# Antibody changes at the interface with a Eurybiavirus DUF1825 protein

The target is a DUF1825 domain-containing protein from Eurybiavirus.

Target sequence (residues cited without a prefix): MKFFQSEVVQQELHQMQELYMDINKMGLMLSLDQKKEQLQKMMRLIEIQQTMYMRVSLSEDPEAKKLVDQVKNAAAMLGMPKEEIGPQFYDKLKENVRKMMKELPE

Starting antibody Fv (heavy chain H:, light chain L:, each numbered sequentially): VH: EVQLVESGGGLVQPGGSLRLSCAASGFTFSIYGMNWVRQAPGKGLEWVSYIHSSGSSTYYADSVKGRFTISRDNAKNSLYLQMNSLRAEDTAVYYCAREGITLFGPSGLDHWGQGTLVTVSS VL: DIQLTQSPSSLSASVGDRVTITCQASQDILFKLNWYQQKPGKAPKLLIYDSANLQTGVPSRFSGSGSGTDFTFTISSLQPEDIATYYCQQDASGFPLTFGGGTKVEIK

All structures and effects on binding described here are computed predictions, not measurements.

## Mutant 1

H:p.Ser30Asp/H:p.Ile31Lys is predicted to be damaging relative to the starting design. In CDR-H1, H:Ser30 makes a backbone hydrogen bond to the target's His14, and H:Ile31 packs against Phe4, Gln10 and Leu13. The mutant cannot be placed reliably, but two new charges plausibly suit this partly hydrophobic patch poorly.

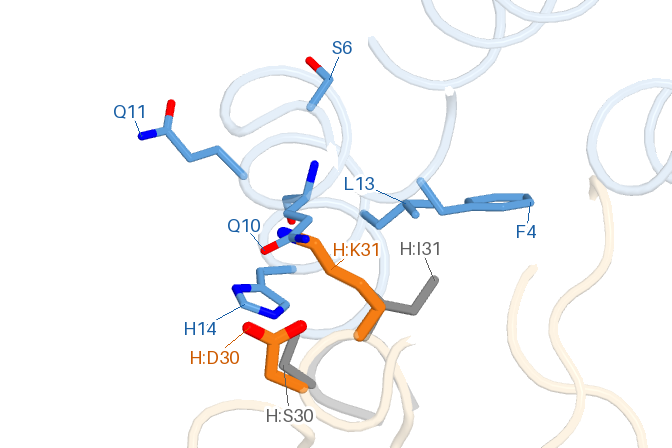
H:p.Ser30Asp/H:p.Ile31Lys laid onto the earlier pose near Phe4, Gln10, Leu13 and His14, with old side chains gray, new ones orange and target residues blue. The close-ups each come from a single predicted structure, whose polar contacts are dashed; the description keeps to bonds found in a majority of the models.

## Mutant 2

H:p.Tyr59Asn/H:p.Ile101Ala is also predicted to be damaging. H:Tyr59 in CDR-H2 lies against Met21 and Lys25 and hydrogen-bonds to the latter, while H:Ile101 in CDR-H3 grazes Leu13, Leu67 and Gln70. No dependable pose emerges, although both replacements remove nonpolar surface, a possible cause.

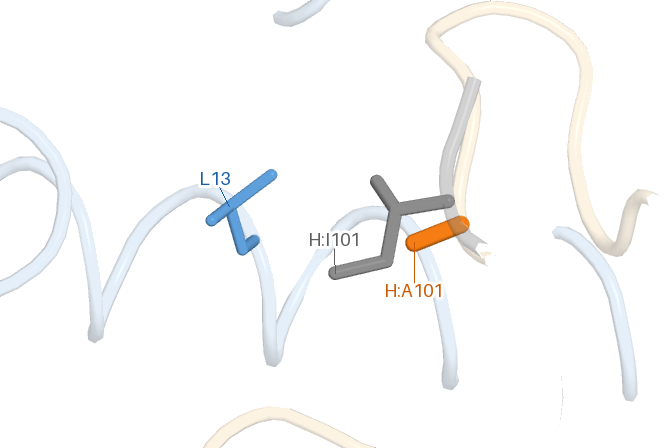
H:p.Ile101Ala beside target Leu13.

## Mutant 3

H:p.His52Asn/H:p.Ile101Val/L:p.Ala52Gly is predicted to be tolerated, and the working design stays unchanged. H:His52 hydrogen-bonds to Gln17 and packs against Gln17, Glu18 and Met21, whereas asparagine only brushes Gln17. The other two positions keep their faint contacts, and H:Ile31 loses Leu13. The histidine appears dispensable despite its contacts.

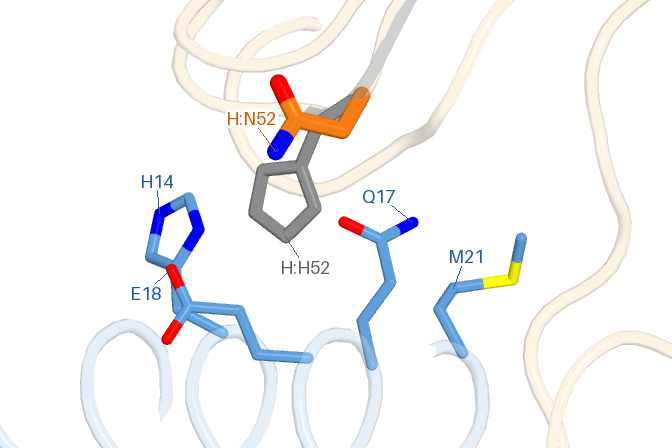
H:p.His52Asn with target His14, Gln17, Glu18 and Met21.

## Mutant 4

For L:p.Asp28Asn/L:p.Gly94Ala, the prediction is no appreciable change. Neither residue at L:28 engages the target steadily. In CDR-L3, glycine only skims Asn24, while alanine's methyl group rests on Lys25. This small addition brings no evident gain, and the pair is not kept.

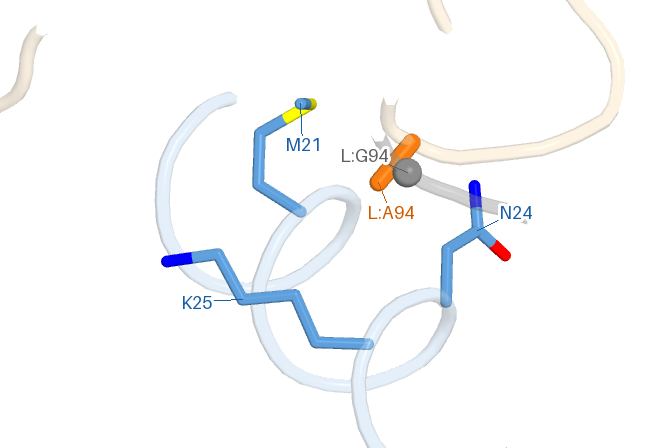
L:p.Gly94Ala near target Met21, Asn24 and Lys25.

## Mutant 5

H:p.Ser30Thr/L:p.Asp50Tyr is predicted to be advantageous and becomes the working design. Threonine preserves the backbone hydrogen bond to His14 and adds a hydrogen bond to Gln10, while H:Ser54 now packs against His14. In CDR-L2, tyrosine barely reaches Met77, like the aspartate before it. The contacts point toward threonine, but neither change is tested alone.

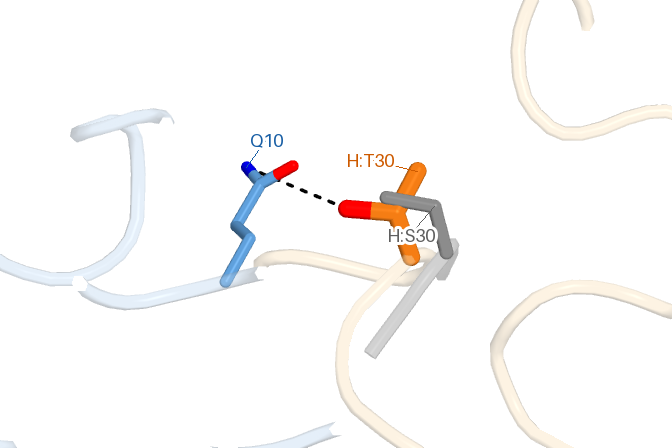
H:p.Ser30Thr beside target Gln10.

## Mutant 6

L:p.Phe31Leu/L:p.Ala92Leu is predicted to be tolerated but is not adopted. Leucine replaces phenylalanine against Met77, suggesting that this CDR-L1 contact needs no aromatic ring. At L:92, the larger side chain still only brushes Asn24.

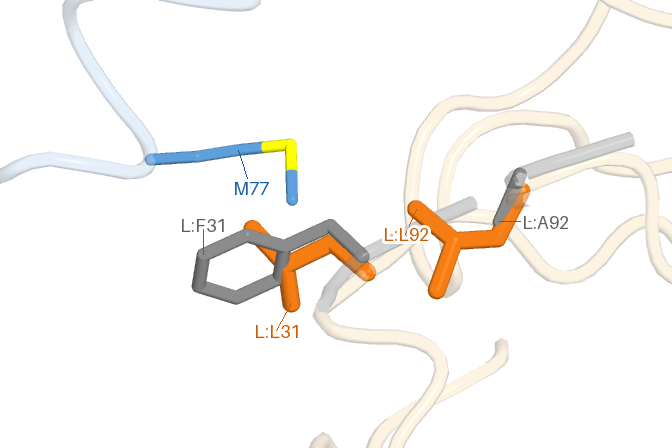
L:p.Phe31Leu/L:p.Ala92Leu with target Met77.

## Mutant 7

H:p.Ile31Val/H:p.Tyr32Val/L:p.Tyr50Lys is predicted to be neutral and is set aside. H:Val31 keeps Gln10 and Leu13 but loses Phe4, which H:Ile101 picks up, perhaps in compensation. H:32 gives up a marginal contact with Glu63, and L:50 another with Met77. Neither tyrosine seems essential.

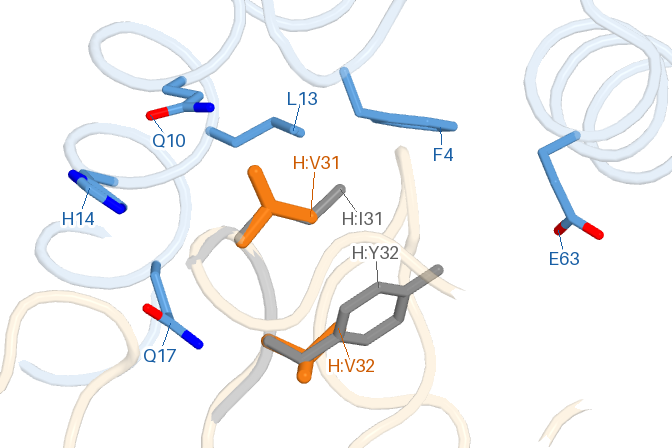
H:p.Ile31Val/H:p.Tyr32Val among target Phe4, Gln10, Leu13, Gln17 and Glu63.

## Mutant 8

H:p.Gly33Phe/H:p.Leu103Met is predicted to be severely damaging. H:Leu103 in CDR-H3 nestles among Met52, Tyr53, Leu67 and Val71, its backbone hydrogen-bonded to Gln49. H:Gly33 just reaches Gln17. With no trustworthy pose, either of two explanations remains possible: phenylalanine crowds the glycine's position, or flexible methionine fills the leucine's pocket poorly.

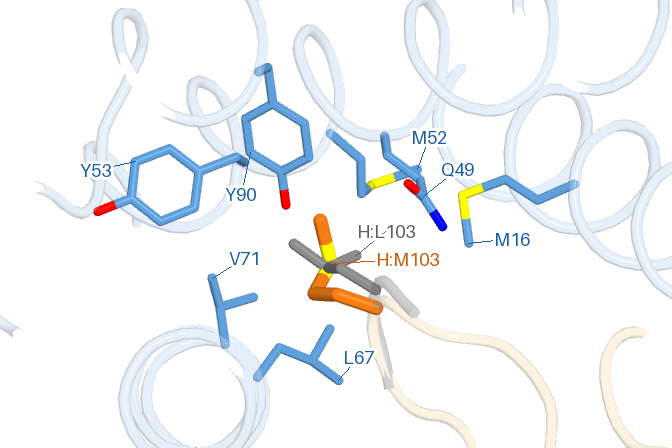
H:p.Leu103Met among target Met16, Gln49, Met52, Tyr53, Leu67, Val71 and Tyr90.

## Mutant 9

H:p.His52Arg/H:p.Glu99Met/L:p.Tyr50Asp is predicted to be damaging. In the working design, H:His52 packs against His14, Gln17 and Met21 and hydrogen-bonds to the first two. H:Glu99 also bonds to Gln17, and L:Tyr50 grazes Met77. The mutant's placement is uncertain. Since asparagine is accepted at H:52, arginine may be too long, though the other changes could contribute.

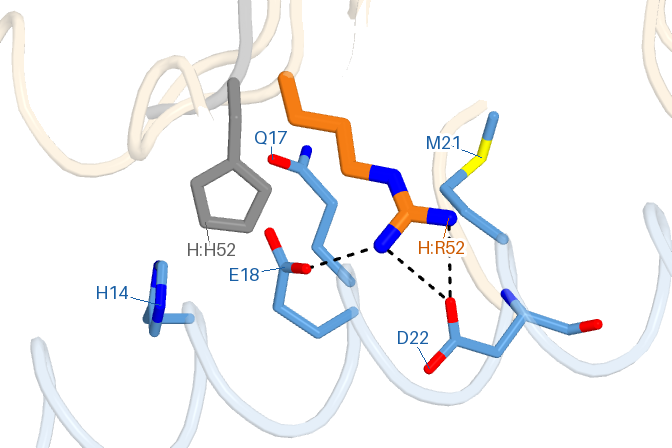
H:p.His52Arg near target His14, Gln17, Glu18, Met21 and Asp22.

## Mutant 10

Severe damage is predicted for H:p.Ser53Gln/H:p.Leu103Ile, which yields no reliable complex. H:Ser53 normally hydrogen-bonds to His14 and Gln17, a close arrangement that longer glutamine may disrupt. Isoleucine retains the volume of H:Leu103 but branches nearer the backbone, possibly spoiling the fit against Met52 and Tyr53.

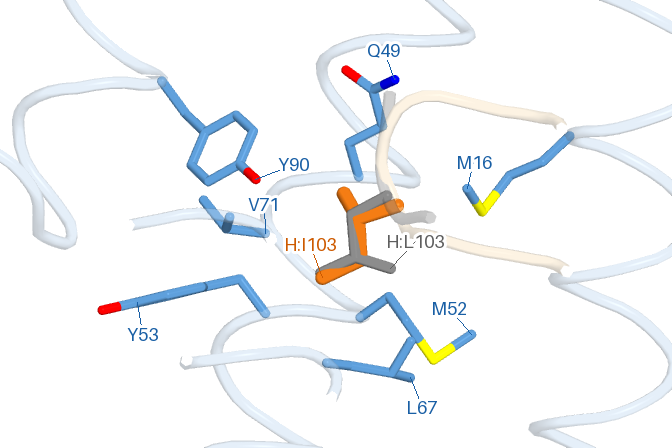
H:p.Leu103Ile among target Met16, Gln49, Met52, Tyr53, Leu67, Val71 and Tyr90.

## Mutant 11

H:p.Ser54Thr/H:p.Glu99Met is predicted to be tolerated, without displacing the working design. Threonine packs against His14 as serine does. Methionine abandons the H:Glu99 hydrogen bond to Gln17 at no apparent cost, which shifts suspicion in mutant 9 toward the other two changes.

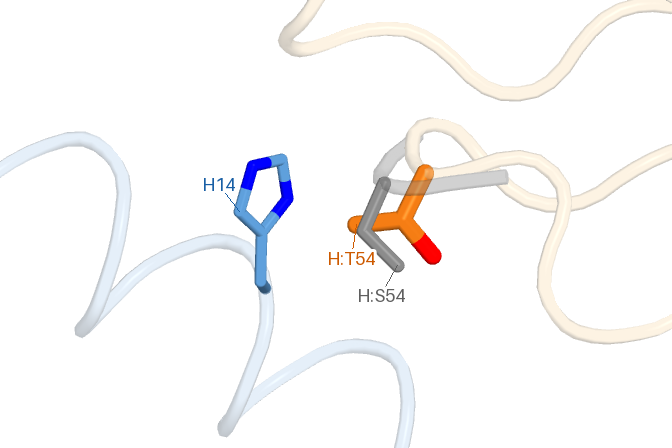
H:p.Ser54Thr beside target His14.

## Mutant 12

H:p.Thr28Pro/H:p.Leu103Met/L:p.Asn53Tyr is predicted to be highly damaging. The original residues contact Phe4, the pocket around Met52, and Met77, respectively, and the mutant has no credible pose. H:Met103, shared with mutant 8, is the natural suspect, although proline could also distort CDR-H1.

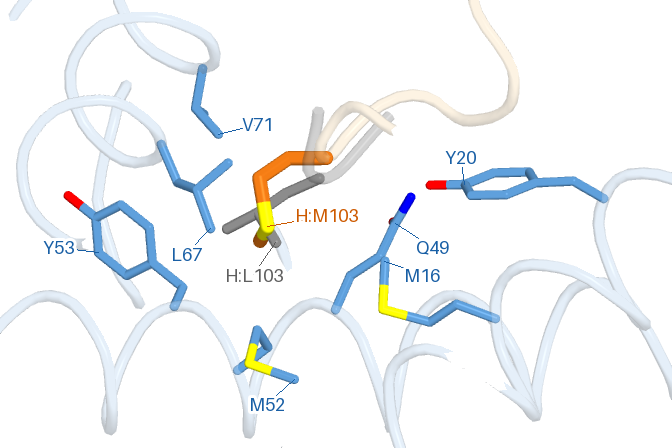
H:p.Leu103Met among target Met16, Tyr20, Met52, Tyr53, Leu67 and Val71.

## Mutant 13

The prediction for H:p.Gly105Ala/L:p.Gly94Ala is advantageous, and both changes enter the working design. L:Ala94 packs against Lys25 and forms a backbone-to-backbone hydrogen bond with Asn24. H:105 loses its faint touch on Tyr20, but neighboring H:Leu103 gains a backbone bond to Tyr90 and H:Phe104 reaches Gln70. L:Asp91 adds a backbone bond to Asn24.

Alanine restricts the backbone more than glycine and may steady both loops. Because L:Ala94 brings no gain in mutant 4, the benefit may depend on H:Ala105 or on the changes retained since.

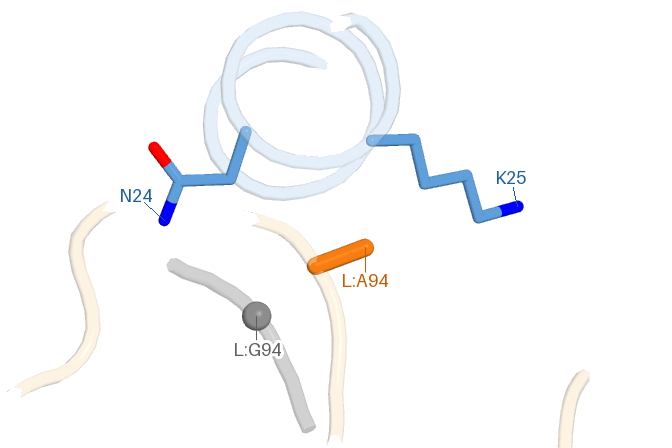
L:p.Gly94Ala beside target Asn24 and Lys25.

## Mutant 14

H:p.Tyr32Trp/L:p.Ala94Thr is predicted to be severely damaging. L:Thr94 loses the Asn24 hydrogen bond and Lys25 packing, while H:32 swaps a faint contact with Gln17 for one with Glu63. Backbone bonds from H:Ser53 to Gln17 and H:Leu103 to Tyr90 disappear, despite new packing elsewhere on Gln10 and Met77. Either larger residue may push the antibody out of position.

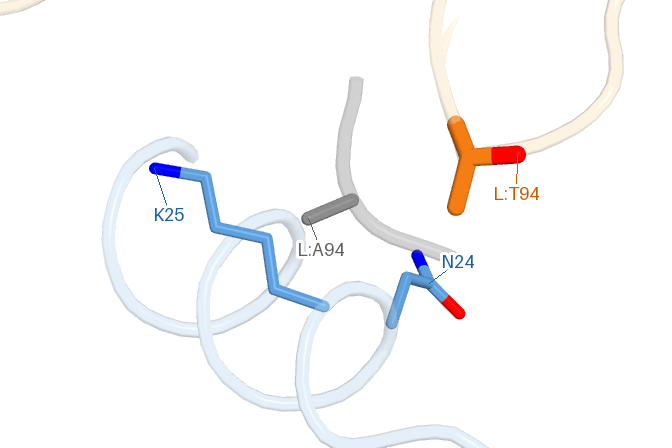
L:p.Ala94Thr beside target Asn24 and Lys25.

## Mutant 15

A large, damaging effect is predicted for H:p.Glu99Asp/H:p.Leu103Phe. Phenylalanine packs only against Val71, forfeiting leucine's contacts with Met16, Met52, Tyr53, Leu67 and Tyr90. H:Phe104 loses Gln70 and Ala74, and H:Ser53 its backbone bond to Gln17. H:Asp99 also lets go of Gln17, but mutant 11 tolerates that loss, so an ill-fitting ring is the likelier cause.

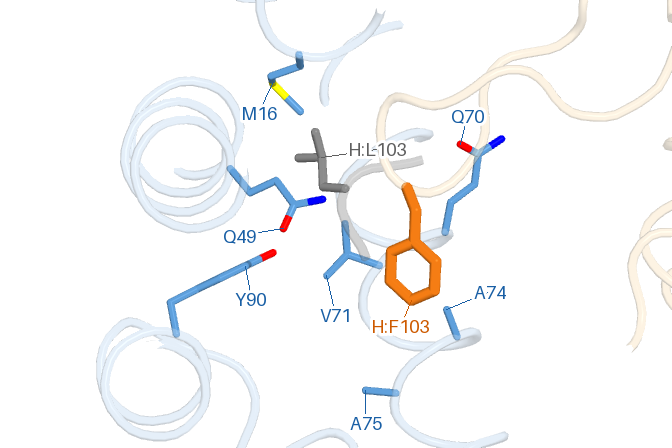
H:p.Leu103Phe near target Met16, Gln49, Val71, Ala74 and Tyr90.

## Mutant 16

H:p.Ser53Arg/H:p.Thr102His/H:p.Pro106Thr is predicted to be strongly damaging, and no convincing pose results. Arginine may not fit where H:Ser53 bonds to His14 and Gln17. In CDR-H3, H:Thr102 only brushes Met16 and Gln70, but H:Pro106 packs against Tyr20 and probably shapes the loop. The three effects cannot be separated.

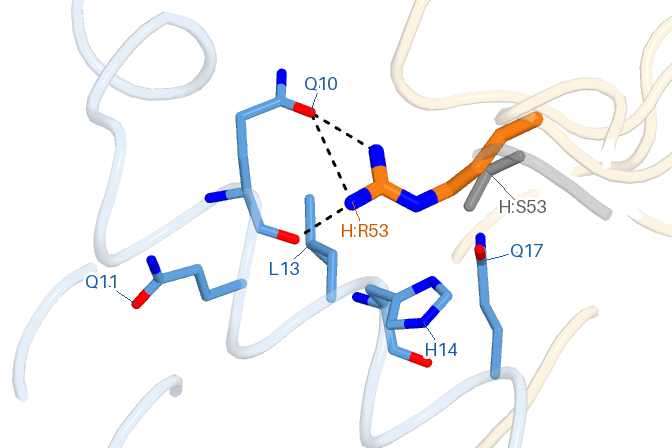
H:p.Ser53Arg near target Gln10, Leu13, His14 and Gln17.

## Mutant 17

H:p.His52Ser/H:p.Ser56Arg/H:p.Ser57Gln is predicted to be advantageous and is carried forward. Two CDR-H2 serines without steady contacts give way to residues that both pack against Glu18. H:Arg56 forms a salt bridge with it, while H:Gln57 hydrogen-bonds to its backbone and to Asp22.

H:Ser52 surrenders histidine's contacts with His14 and Met21, only skimming Gln17 and Glu18. H:Ser54 gains a bond to Glu18 and H:Ile101 packs against Leu67, although two light-chain bonds to Asn24 are lost. Longer side chains complementing this acidic patch plausibly outweigh the losses.

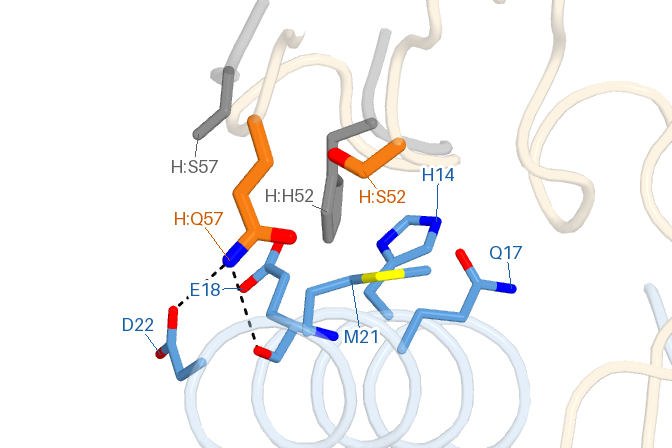
H:p.His52Ser/H:p.Ser57Gln near target His14, Gln17, Glu18, Met21 and Asp22.

## What the target favors

The best design is mutant 17, which includes the changes from mutants 5 and 13. It has a confidently modelled interface and is predicted to bind far better than the starting design.

Final sequence: VH: EVQLVESGGGLVQPGGSLRLSCAASGFTFTIYGMNWVRQAPGKGLEWVSYISSSGRQTYYADSVKGRFTISRDNAKNSLYLQMNSLRAEDTAVYYCAREGITLFAPSGLDHWGQGTLVTVSS VL: DIQLTQSPSSLSASVGDRVTITCQASQDILFKLNWYQQKPGKAPKLLIYYSANLQTGVPSRFSGSGSGTDFTFTISSLQPEDIATYYCQQDASAFPLTFGGGTKVEIK

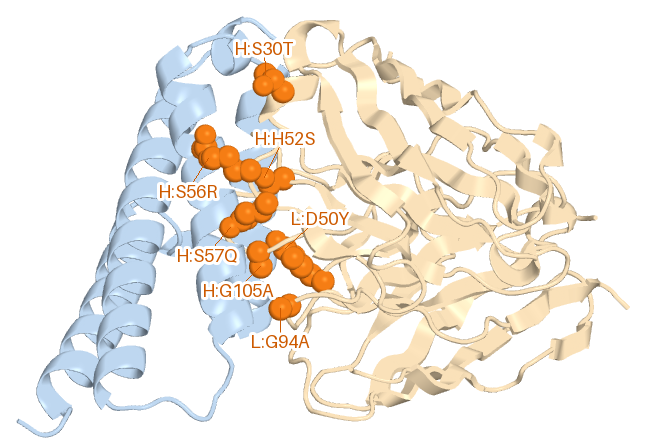
The final complex, with the target pale blue, the antibody pale orange and side chains that differ from the start as orange spheres.

The predictions favor a hydrophobic CDR-H3 anchor between the target's helices. H:Leu103 sits among Met16, Met52, Tyr53, Leu67 and Val71, beside H:Phe104 against Ala74, Leu78 and Phe89. Every mutant replacing this leucine is predicted to be severely damaging, though each carries other changes.

Along the target's polar face, the models prefer small hydroxyl-bearing residues at H:30 and H:53, near Gln10, His14 and Gln17. Glu18 and Asp22 suit long hydrogen-bond donors at H:56 and H:57, with a positive charge opposite Glu18. Nonpolar side chains at H:31 and L:31 cover Leu13 and Met77, H:Tyr59 rests on Lys25, and alanine suits H:105 and L:94 together.

The predictions caution against charging H:30 and H:31, trimming H:59 and H:101 together, or adding bulk at H:33, H:52 or H:53. They likewise disfavor larger residues at H:32 and L:94, with all these warnings resting on combined changes.